# Side-chain replacements in a minibinder against ribulose-phosphate 3-epimerase

The starting design was a 67-residue minibinder that laid two helices across a patch of helices and loops on bacterial ribulose-phosphate 3-epimerase.

Target sequence: MSSILSPSLLAADFLHLGEAVTLINETEADWVHCDVMDGQFVPNISFGLPVIRDIARAARKPLDVHLMIERPEQFLADFKQAGATYLTIHQEASRHLDRSLHAIRELGMRPGIALNPATPAETLTHVLHLADLVLVMTVNPGFGGQSFIPYTLEKVKQLRQMIDASGLDIRLEVDGGVDLRTAPALLEAGADTLVAGSAIFGAPDPAAMIRQLKALG

Starting design: GPNGDIVTEEDLEALSAELGDEYIQMSKELKAAGASNEELHEALKELHEEQEPLIAEVKQKMAEQKQ

The two are predicted to dock like this:
């Protein structure tokens, strides 16, 4: 089964964001990855609802929205209305994770749970069945271009085992430092969904890079 | 490239794509040989280190052409 490739618009040229969305629409990429950062959960601010609405008007593929924000439960309906298909919230930002995952699904989105590198996979034991997607950060969130953190390979293996044992159809997504160098080990460990930003948008030929990342899965 | 002394953006794109295909080939070979995740990661890291100077050389030549 081929992997899902979700290019991260965070690494695109924001002055030419429409061209980045066109690239995703016209290549073998599968999803449009949108990283929302609030400066509180992570030490950076990215973009939010107005930009995502504009992306949604242009995109012909699902929006894969990753919320790196405090108290994400306050914005779930807003992200539905903005056009999110997958809405991923961090376990570490969610005091009532069970309630929030149910709310995401009730709104008609596909709920995702994200984990920072140091957060153990076991924190998902009781809520895994509520998710359609688990996202493992393979760098500390907040900045692009960081180096891949190798111990996250073991967490990917562990989560793959947990998902398989559950019998549920849950995507295992990895985000951070994903490129042709790191993707093969992540896929072999059990990831089936790749988020890649600078590897794609910083490449001399972004379309070729998308093809190559897809060929790895 | 076919121009010898002149390096273009298209030459950089072609080299980058060619070098990228080497990751795909090496990944397939190592997986068929039963490499662990760690062995795969280390081998591709070494390939990356071998490839960086090649890309850097082309970028440097292009920069010199622009003055």
């Amino acid at each position: 089964m081929s992997s899902i490739l979700s290019p991260s618009l965070l690494a695109a040229d924001f002055l030419h964001l429409g061209e980045a969305v066109t690239l995703i629409n016209e290549t073998e990429a599968d999803w449009v990855h949108c990283d929302v950062m609030d400066g509180q959960f992570v030490p950076n601010i990215s973009f939010g609802l107005p930009v995502i609405r504009d992306i949604a008007r242009a995109a012909r593929k699902p929006l894969d929205v990753h919320l790196m924000i405090e108290r994400p439960e306050q914005f779930l309906a807003d992200f539905k209305q903005a056009g999110a298909t997958y809405l991923t919230i961090h376990q570490e930002a969610s005091r009532h994770l069970d309630r929030s995952l149910h709310a995401i699904r009730e709104l008609g989105m596909r709920p995702g749970i994200a984990l920072n590198p140091a957060t153990p996979a076991e924190t998902l034991t009781h809520v895994l069945h509520l998710a359609d997607l688990v996202l493992v950060m393979t760098v500390n969130p907040g900045f692009g271009g960081q180096s891949f953190i190798p111990y996250t390979l073991e967490k990917v293996k562990q989560l793959r085992q947990m998902i398989d044992a559950s019998g549920l159809d849950i995507r295992l997504e990895v985000d951070g430092g994903v490129d042709l160098r790191t993707a093969p080990a992540l896929l072999e460990a059990g990831a089936d969904t790749l988020v890649a930003g600078s590897a794609i948008f910083g490449a001399p030929d972004p379309a070729a890079m998308i093809r190559q990342l897809k060929a790895l899965g | 490239g076919p121009n010898g002394d002149i390096v273009t953006e298209e030459d950089l794109e072609a080299l980058s794509a060619e070098l990228g295909d080497e990751y795909i080939q090496m990944s397939k070979e190592l997986k068929a040989a039963g490499a662990s995740n760690e062995e795969l990661h280390e081998a591709l890291k070494e390939l990356h280190e071998e490839q960086e100077p090649l890309i850097a050389e082309v970028k440097q030549k292009m920069a010199e052409q622009k003055q």

On the binder's first helix, Leu12, Glu13 and Ser16 gathered around target Pro204. Binder Ala17 and Asp21 hydrogen-bonded to target Gln212, and binder Ile24 rested against target Gln212 and Leu216. On the second helix, Asn37 hydrogen-bonded to target Lys157, His41 met target Phe148, and Leu40, Leu44 and His48 together covered target Pro184 and Arg181.

All structures and outcomes described here were computed, and none was verified by measurement. Each mutant was compared with its parent, the best design at that point.

## 1. Lysine 45 to glutamate

With lysine 45 to glutamate engineered into the binder, the target was predicted to find it a tighter partner. On the second helix, lysine had only grazed target Arg181, whereas glutamate lay against it and formed a salt bridge. Pairing opposite charges probably explained the gain, even though binder Asp21 lost its salt bridge to target Arg211. This mutant became the parent.

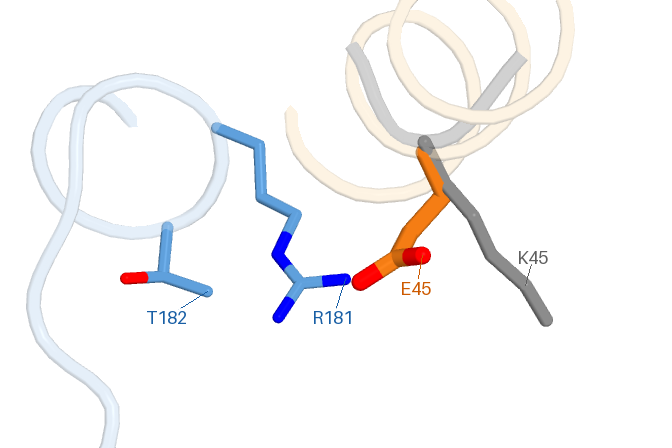
Lysine 45 (gray) to glutamate (orange), with target Arg181 and Thr182 in blue. In every panel, a dashed line is a polar contact in that particular model; the text counts only contacts that most of the models share.

## 2. Leucine 44 to phenylalanine and glutamate 45 to isoleucine

Leucine 44 to phenylalanine with glutamate 45 to isoleucine likely made a far looser binder than the parent. The mutant could not be placed reliably on the target. Isoleucine could not keep the salt bridge to target Arg181, and phenylalanine may have been too bulky for leucine's place against target Arg181 and Pro184. The two effects were not separated, and the parent was kept.

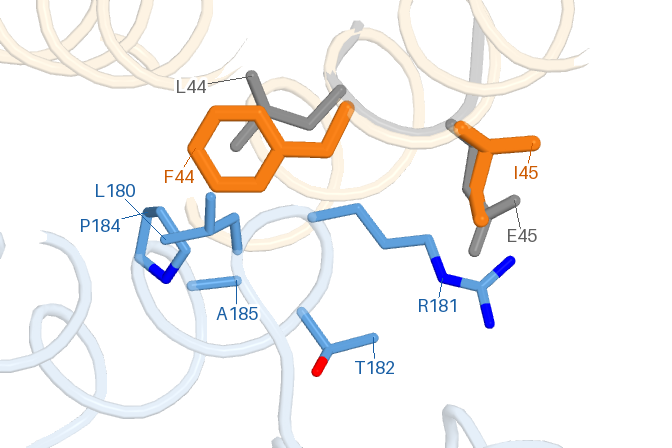
Leucine 44 to phenylalanine and glutamate 45 to isoleucine, overlaid on the parent's pose near target Arg181 and Pro184.

## 3. Isoleucine 24 to methionine

Our calculations indicated that isoleucine 24 to methionine strongly disfavored complex formation, and no dependable binding mode emerged. Isoleucine had reached from the first helix to target Gln212 and Leu216. Methionine is also hydrophobic but is longer and more flexible, which suggested that this site needed a compact shape. Ile24 was retained.

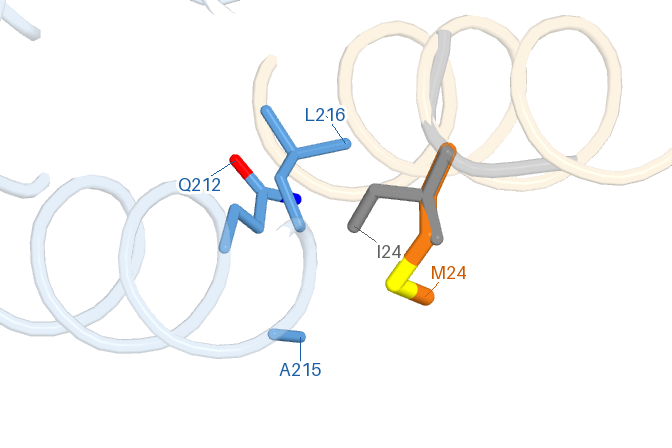
Isoleucine 24 to methionine, with target Gln212, Ala215 and Leu216.

## 4. Glycine 1 to serine and glutamate 13 to lysine

Glycine 1 to serine with glutamate 13 to lysine was predicted to give the target a tighter partner. Neither residue at the binder's N-terminus made a lasting contact. On the first helix, Lys13 kept glutamate's packing against target Pro204 and Asp205 while removing a negative charge beside that aspartate. Relief of repulsion was a plausible explanation, although neither replacement was tested alone. Both were carried forward.

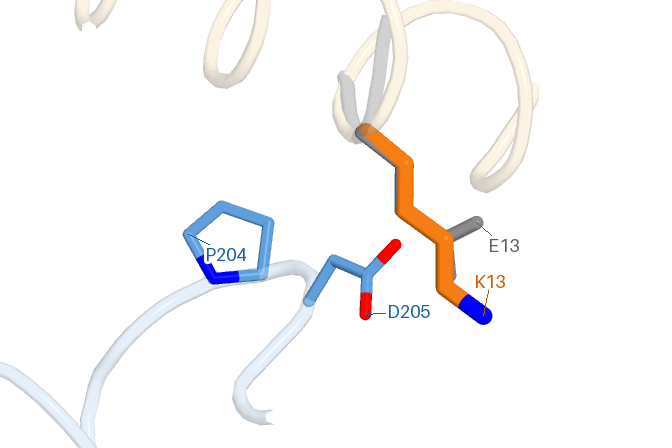
Glutamate 13 to lysine, with target Pro204 and Asp205.

## 5. Lysine 13 to valine and lysine 31 to histidine

Lysine 13 to valine with lysine 31 to histidine likely loosened binding greatly. The model gave no trustworthy complex, so the cause remained uncertain. Valine removed a positive charge near target Asp205 and generally suits helices poorly, while binder Lys31, further along the first helix, had only brushed target Glu188 and Leu216. Neither replacement was kept.

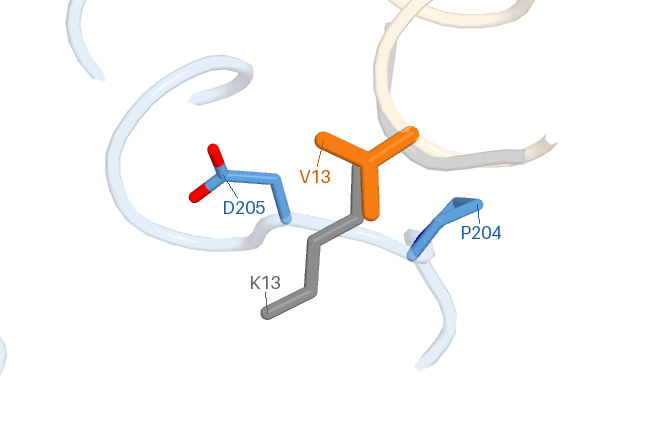
Lysine 13 to valine, with target Pro204 and Asp205.

## 6. Asparagine 37 to histidine and histidine 48 to glutamine

Our calculations indicated that asparagine 37 to histidine with histidine 48 to glutamine was roughly neutral toward complex formation. Binder His37 touched target Leu153 but lacked asparagine's hydrogen bonds to target Lys157 and the Ala185 backbone. A salt bridge from binder Glu38 to target Lys157 also disappeared. Binder Gln48 added a hydrogen bond to target Arg181. Either both replacements mattered little or their effects cancelled, and the parent stood.

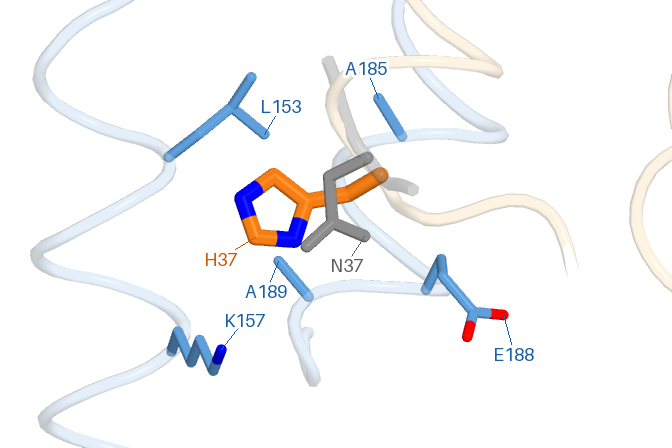
Asparagine 37 to histidine, with target Leu153, Lys157, Ala185, Glu188 and Ala189.

## 7. Glutamate 45 to arginine

With glutamate 45 to arginine, the target was expected to find the binder a looser partner. The new side chain scarcely reached target Arg181, the salt bridge was gone, and binder Asn37 lost its hydrogen bond to the backbone of target Ala185. Both lysine and arginine had now fared worse than glutamate, pointing to a preference for negative charge. Glu45 was retained.

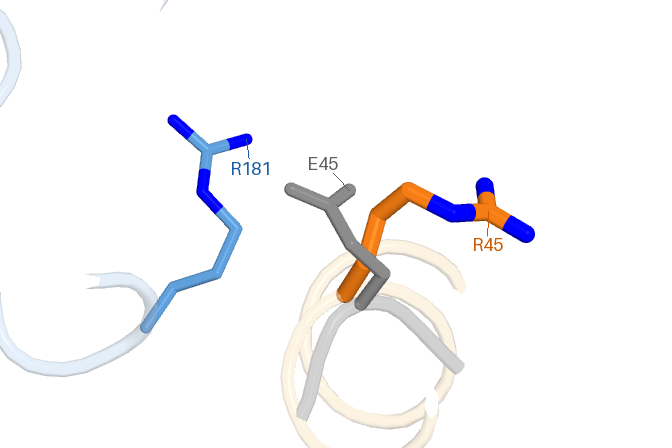
Glutamate 45 to arginine, with target Arg181.

## 8. Glycine 20 to lysine and histidine 48 to phenylalanine

Glycine 20 to lysine with histidine 48 to phenylalanine likely made a much looser binder, for which no convincing placement was found. Gly20, on the binder's first helix, had skimmed target Leu180 and Gln212, possibly leaving no room for a long side chain. Phenylalanine also removed a polar group beside target Arg181. Either could have been responsible, and both were dropped.

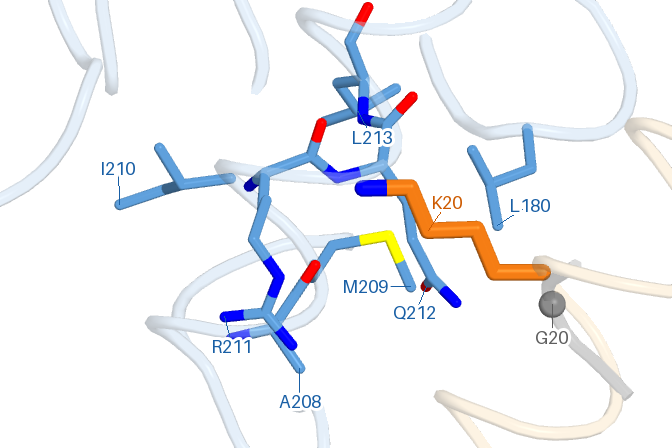
Glycine 20 to lysine, overlaid on the parent's pose near target Leu180, Ala208, Met209 and Gln212.

## 9. Histidine 41 to tyrosine

Histidine 41 to tyrosine was calculated to be about neutral toward complex formation. The larger ring on the second helix kept the contact with target Phe148 and also reached target Pro150. The site apparently accepted either aromatic side chain without rewarding the extra packing, and His41 stayed.

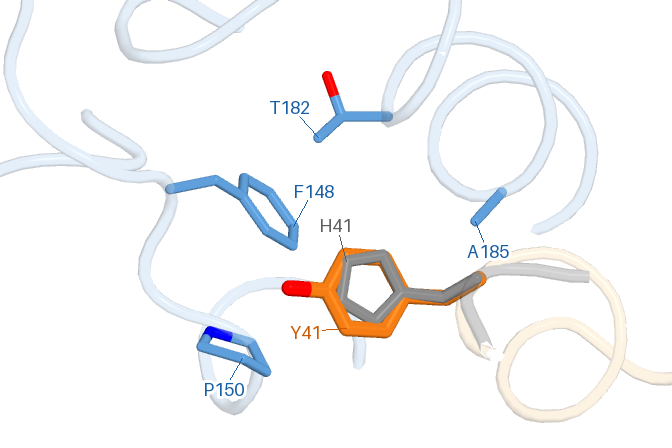
Histidine 41 to tyrosine, with target Phe148, Pro150, Thr182 and Ala185.

## 10. Serine 27 to tryptophan and glutamate 38 to arginine

Serine 27 to tryptophan with glutamate 38 to arginine was predicted to give the target a looser partner. On the first helix, tryptophan kept serine's contact with target Pro184 and added target Leu216. Binder Arg38 made no stable contact, whereas glutamate had paired with target Lys157 despite lying near target Glu154. The binder shifted, its Asp21 and Lys31 forming salt bridges to target Arg211 and Glu188, respectively, while its Asn37 lost hydrogen bonds to target Lys157 and Ala185. The parent was kept.

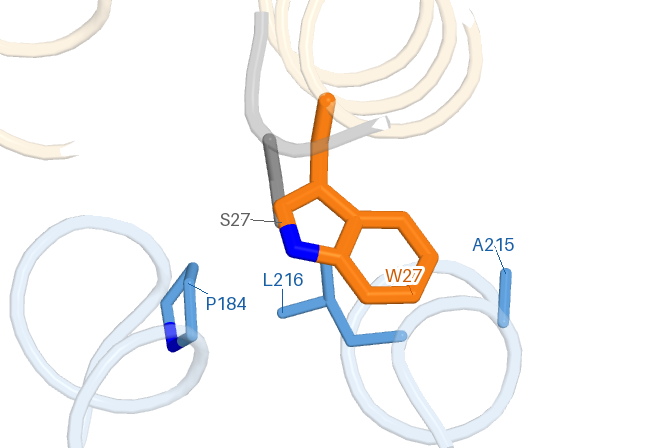
Serine 27 to tryptophan in the double mutant, with target Pro184, Ala215 and Leu216.

## 11. Serine 27 to tryptophan

Serine 27 to tryptophan alone likely made a looser binder than the parent. The ring again met target Pro184 and Leu216, with the same salt bridges gained and the same hydrogen bonds lost. Binder Tyr23 also hydrogen-bonded to the backbone of target Leu180. Tryptophan thus carried a penalty without Arg38 in the binder, perhaps because its bulk disturbed the seating of the helices. Ser27 was retained.

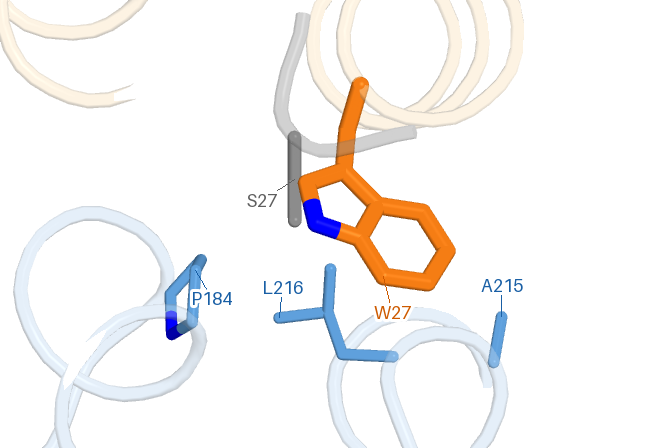
Serine 27 to tryptophan, with target Pro184, Ala215 and Leu216.

## 12. Asparagine 37 to alanine

Our calculations indicated that asparagine 37 to alanine favored complex formation. Alanine, early in the second helix, stayed against target Ala185, Glu188 and Ala189 but gave up the hydrogen bonds to target Lys157 and the Ala185 backbone. A small, helix-favoring residue may have suited this alanine-rich surface better than an amide that had to shed water. The result also suggested that losing those bonds did not by itself explain the tryptophan mutants. This mutant became the parent.

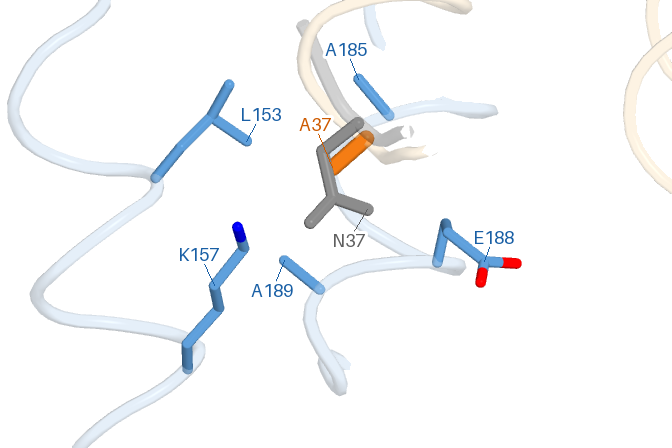
Asparagine 37 to alanine, with target Lys157, Ala185, Glu188 and Ala189.

## 13. Histidine 41 to tyrosine in the Ala37 parent

With histidine 41 to tyrosine engineered into the new parent, the target was predicted to find it an essentially unchanged partner. Tyrosine now touched target Pro150 and Thr182 as well as Phe148. Broader contact again brought no clear advantage, and His41 was kept.

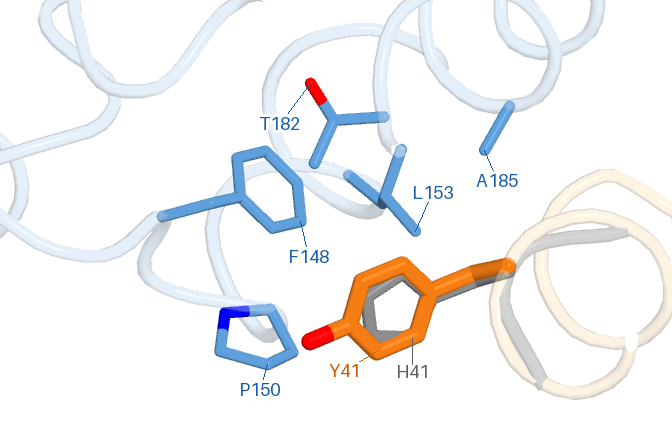
Histidine 41 to tyrosine, with target Phe148, Pro150, Leu153 and Thr182.

## 14. Lysine 13 to tyrosine

Lysine 13 to tyrosine likely loosened binding relative to the parent. Tyrosine preserved the packing against target Pro204 and Asp205 and even added a hydrogen bond to the Pro204 backbone, so the contacts alone did not explain the decline. Losing a positive charge near the aspartate may have mattered more. Lys13 was retained.

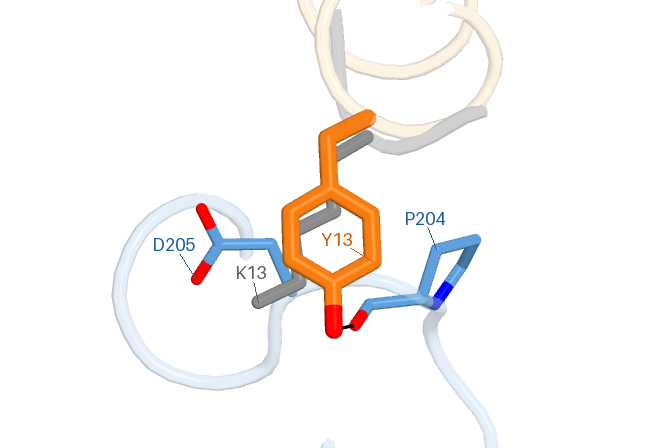
Lysine 13 to tyrosine, with target Pro204 and Asp205.

## 15. Isoleucine 24 to valine and lysine 31 to tyrosine

Isoleucine 24 to valine with lysine 31 to tyrosine was computed to have little effect on complex formation. Valine still met target Gln212 and Leu216 but lost the parent's contact with target Ala215. Tyrosine, replacing a loosely engaged lysine, lay against target Pro184 and hydrogen-bonded to its backbone. A small loss may have offset a small gain, and neither replacement was adopted.

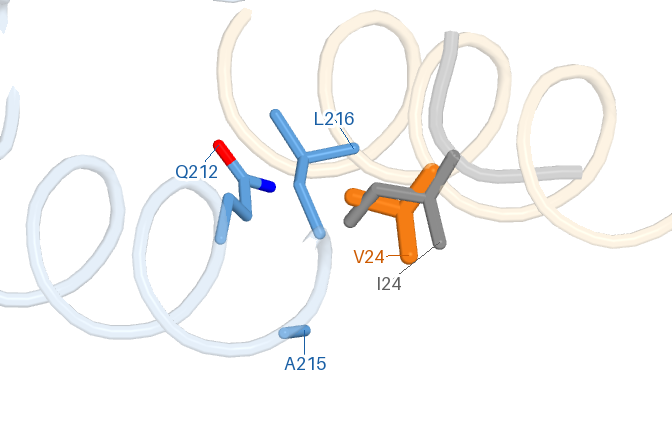
Isoleucine 24 to valine, with target Gln212, Ala215 and Leu216.

## 16. Alanine 35 to histidine

Alanine 35 to histidine was expected to leave the target with about as tight a partner as before. Both side chains, in the loop between the binder's helices, made only glancing contact with target Glu188. The position was probably too peripheral to matter, and the parent stood.

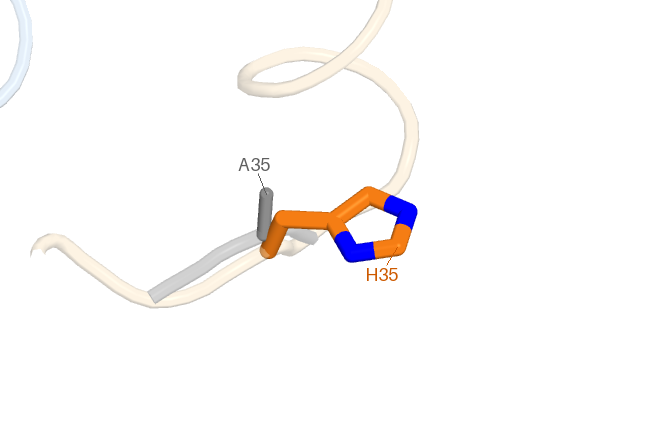
Alanine 35 to histidine, with no target residue near enough to be drawn.

## The best design and the target's preferences

Final design: SPNGDIVTEEDLKALSAELGDEYIQMSKELKAAGASAEELHEALEELHEEQEPLIAEVKQKMAEQKQ

The best design combined glycine 1 to serine, glutamate 13 to lysine, asparagine 37 to alanine and lysine 45 to glutamate. It was predicted to bind far better than the starting design, and its interface was modelled with confidence.

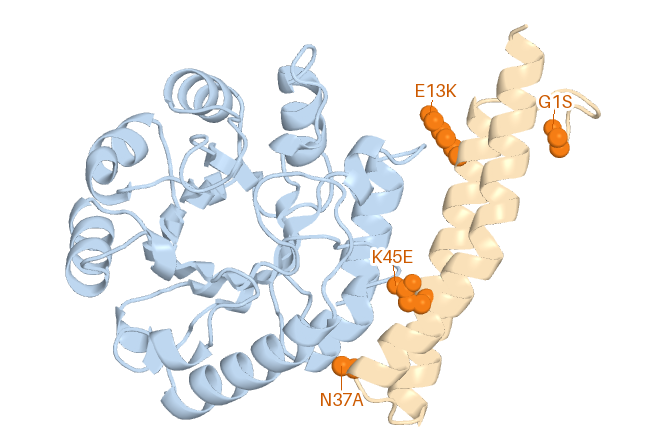
The final complex, with the target in pale blue, the binder in pale orange and side chains differing from the start as orange spheres.

The predictions favored a binder whose charges complemented the target's loops. The clearest case was glutamate at position 45 opposite target Arg181, followed by lysine at 13 beside target Asp205. They also favored compact side chains against the target's helices: alanine at 37 on target Ala185 and Ala189, serine at 27 on target Pro184, and a branched residue such as isoleucine at 24 on target Gln212 and Leu216. Position 41 accepted histidine or tyrosine against target Phe148.

The remaining modelled interface, not probed by single replacements, rested on binder Leu12 and Ser16 at target Pro204, binder Ala17 and Asp21 at target Gln212, and binder Tyr23, Leu40, Leu44 and His48 around target Arg181 and Pro184.

The predictions argued against positive charge at binder position 45, methionine at 24, tryptophan at 27 and tyrosine at 13. Larger residues at 20 and 44 were also suspect, though only from paired replacements. Overall, they favored matching charge and size over simply adding contacts.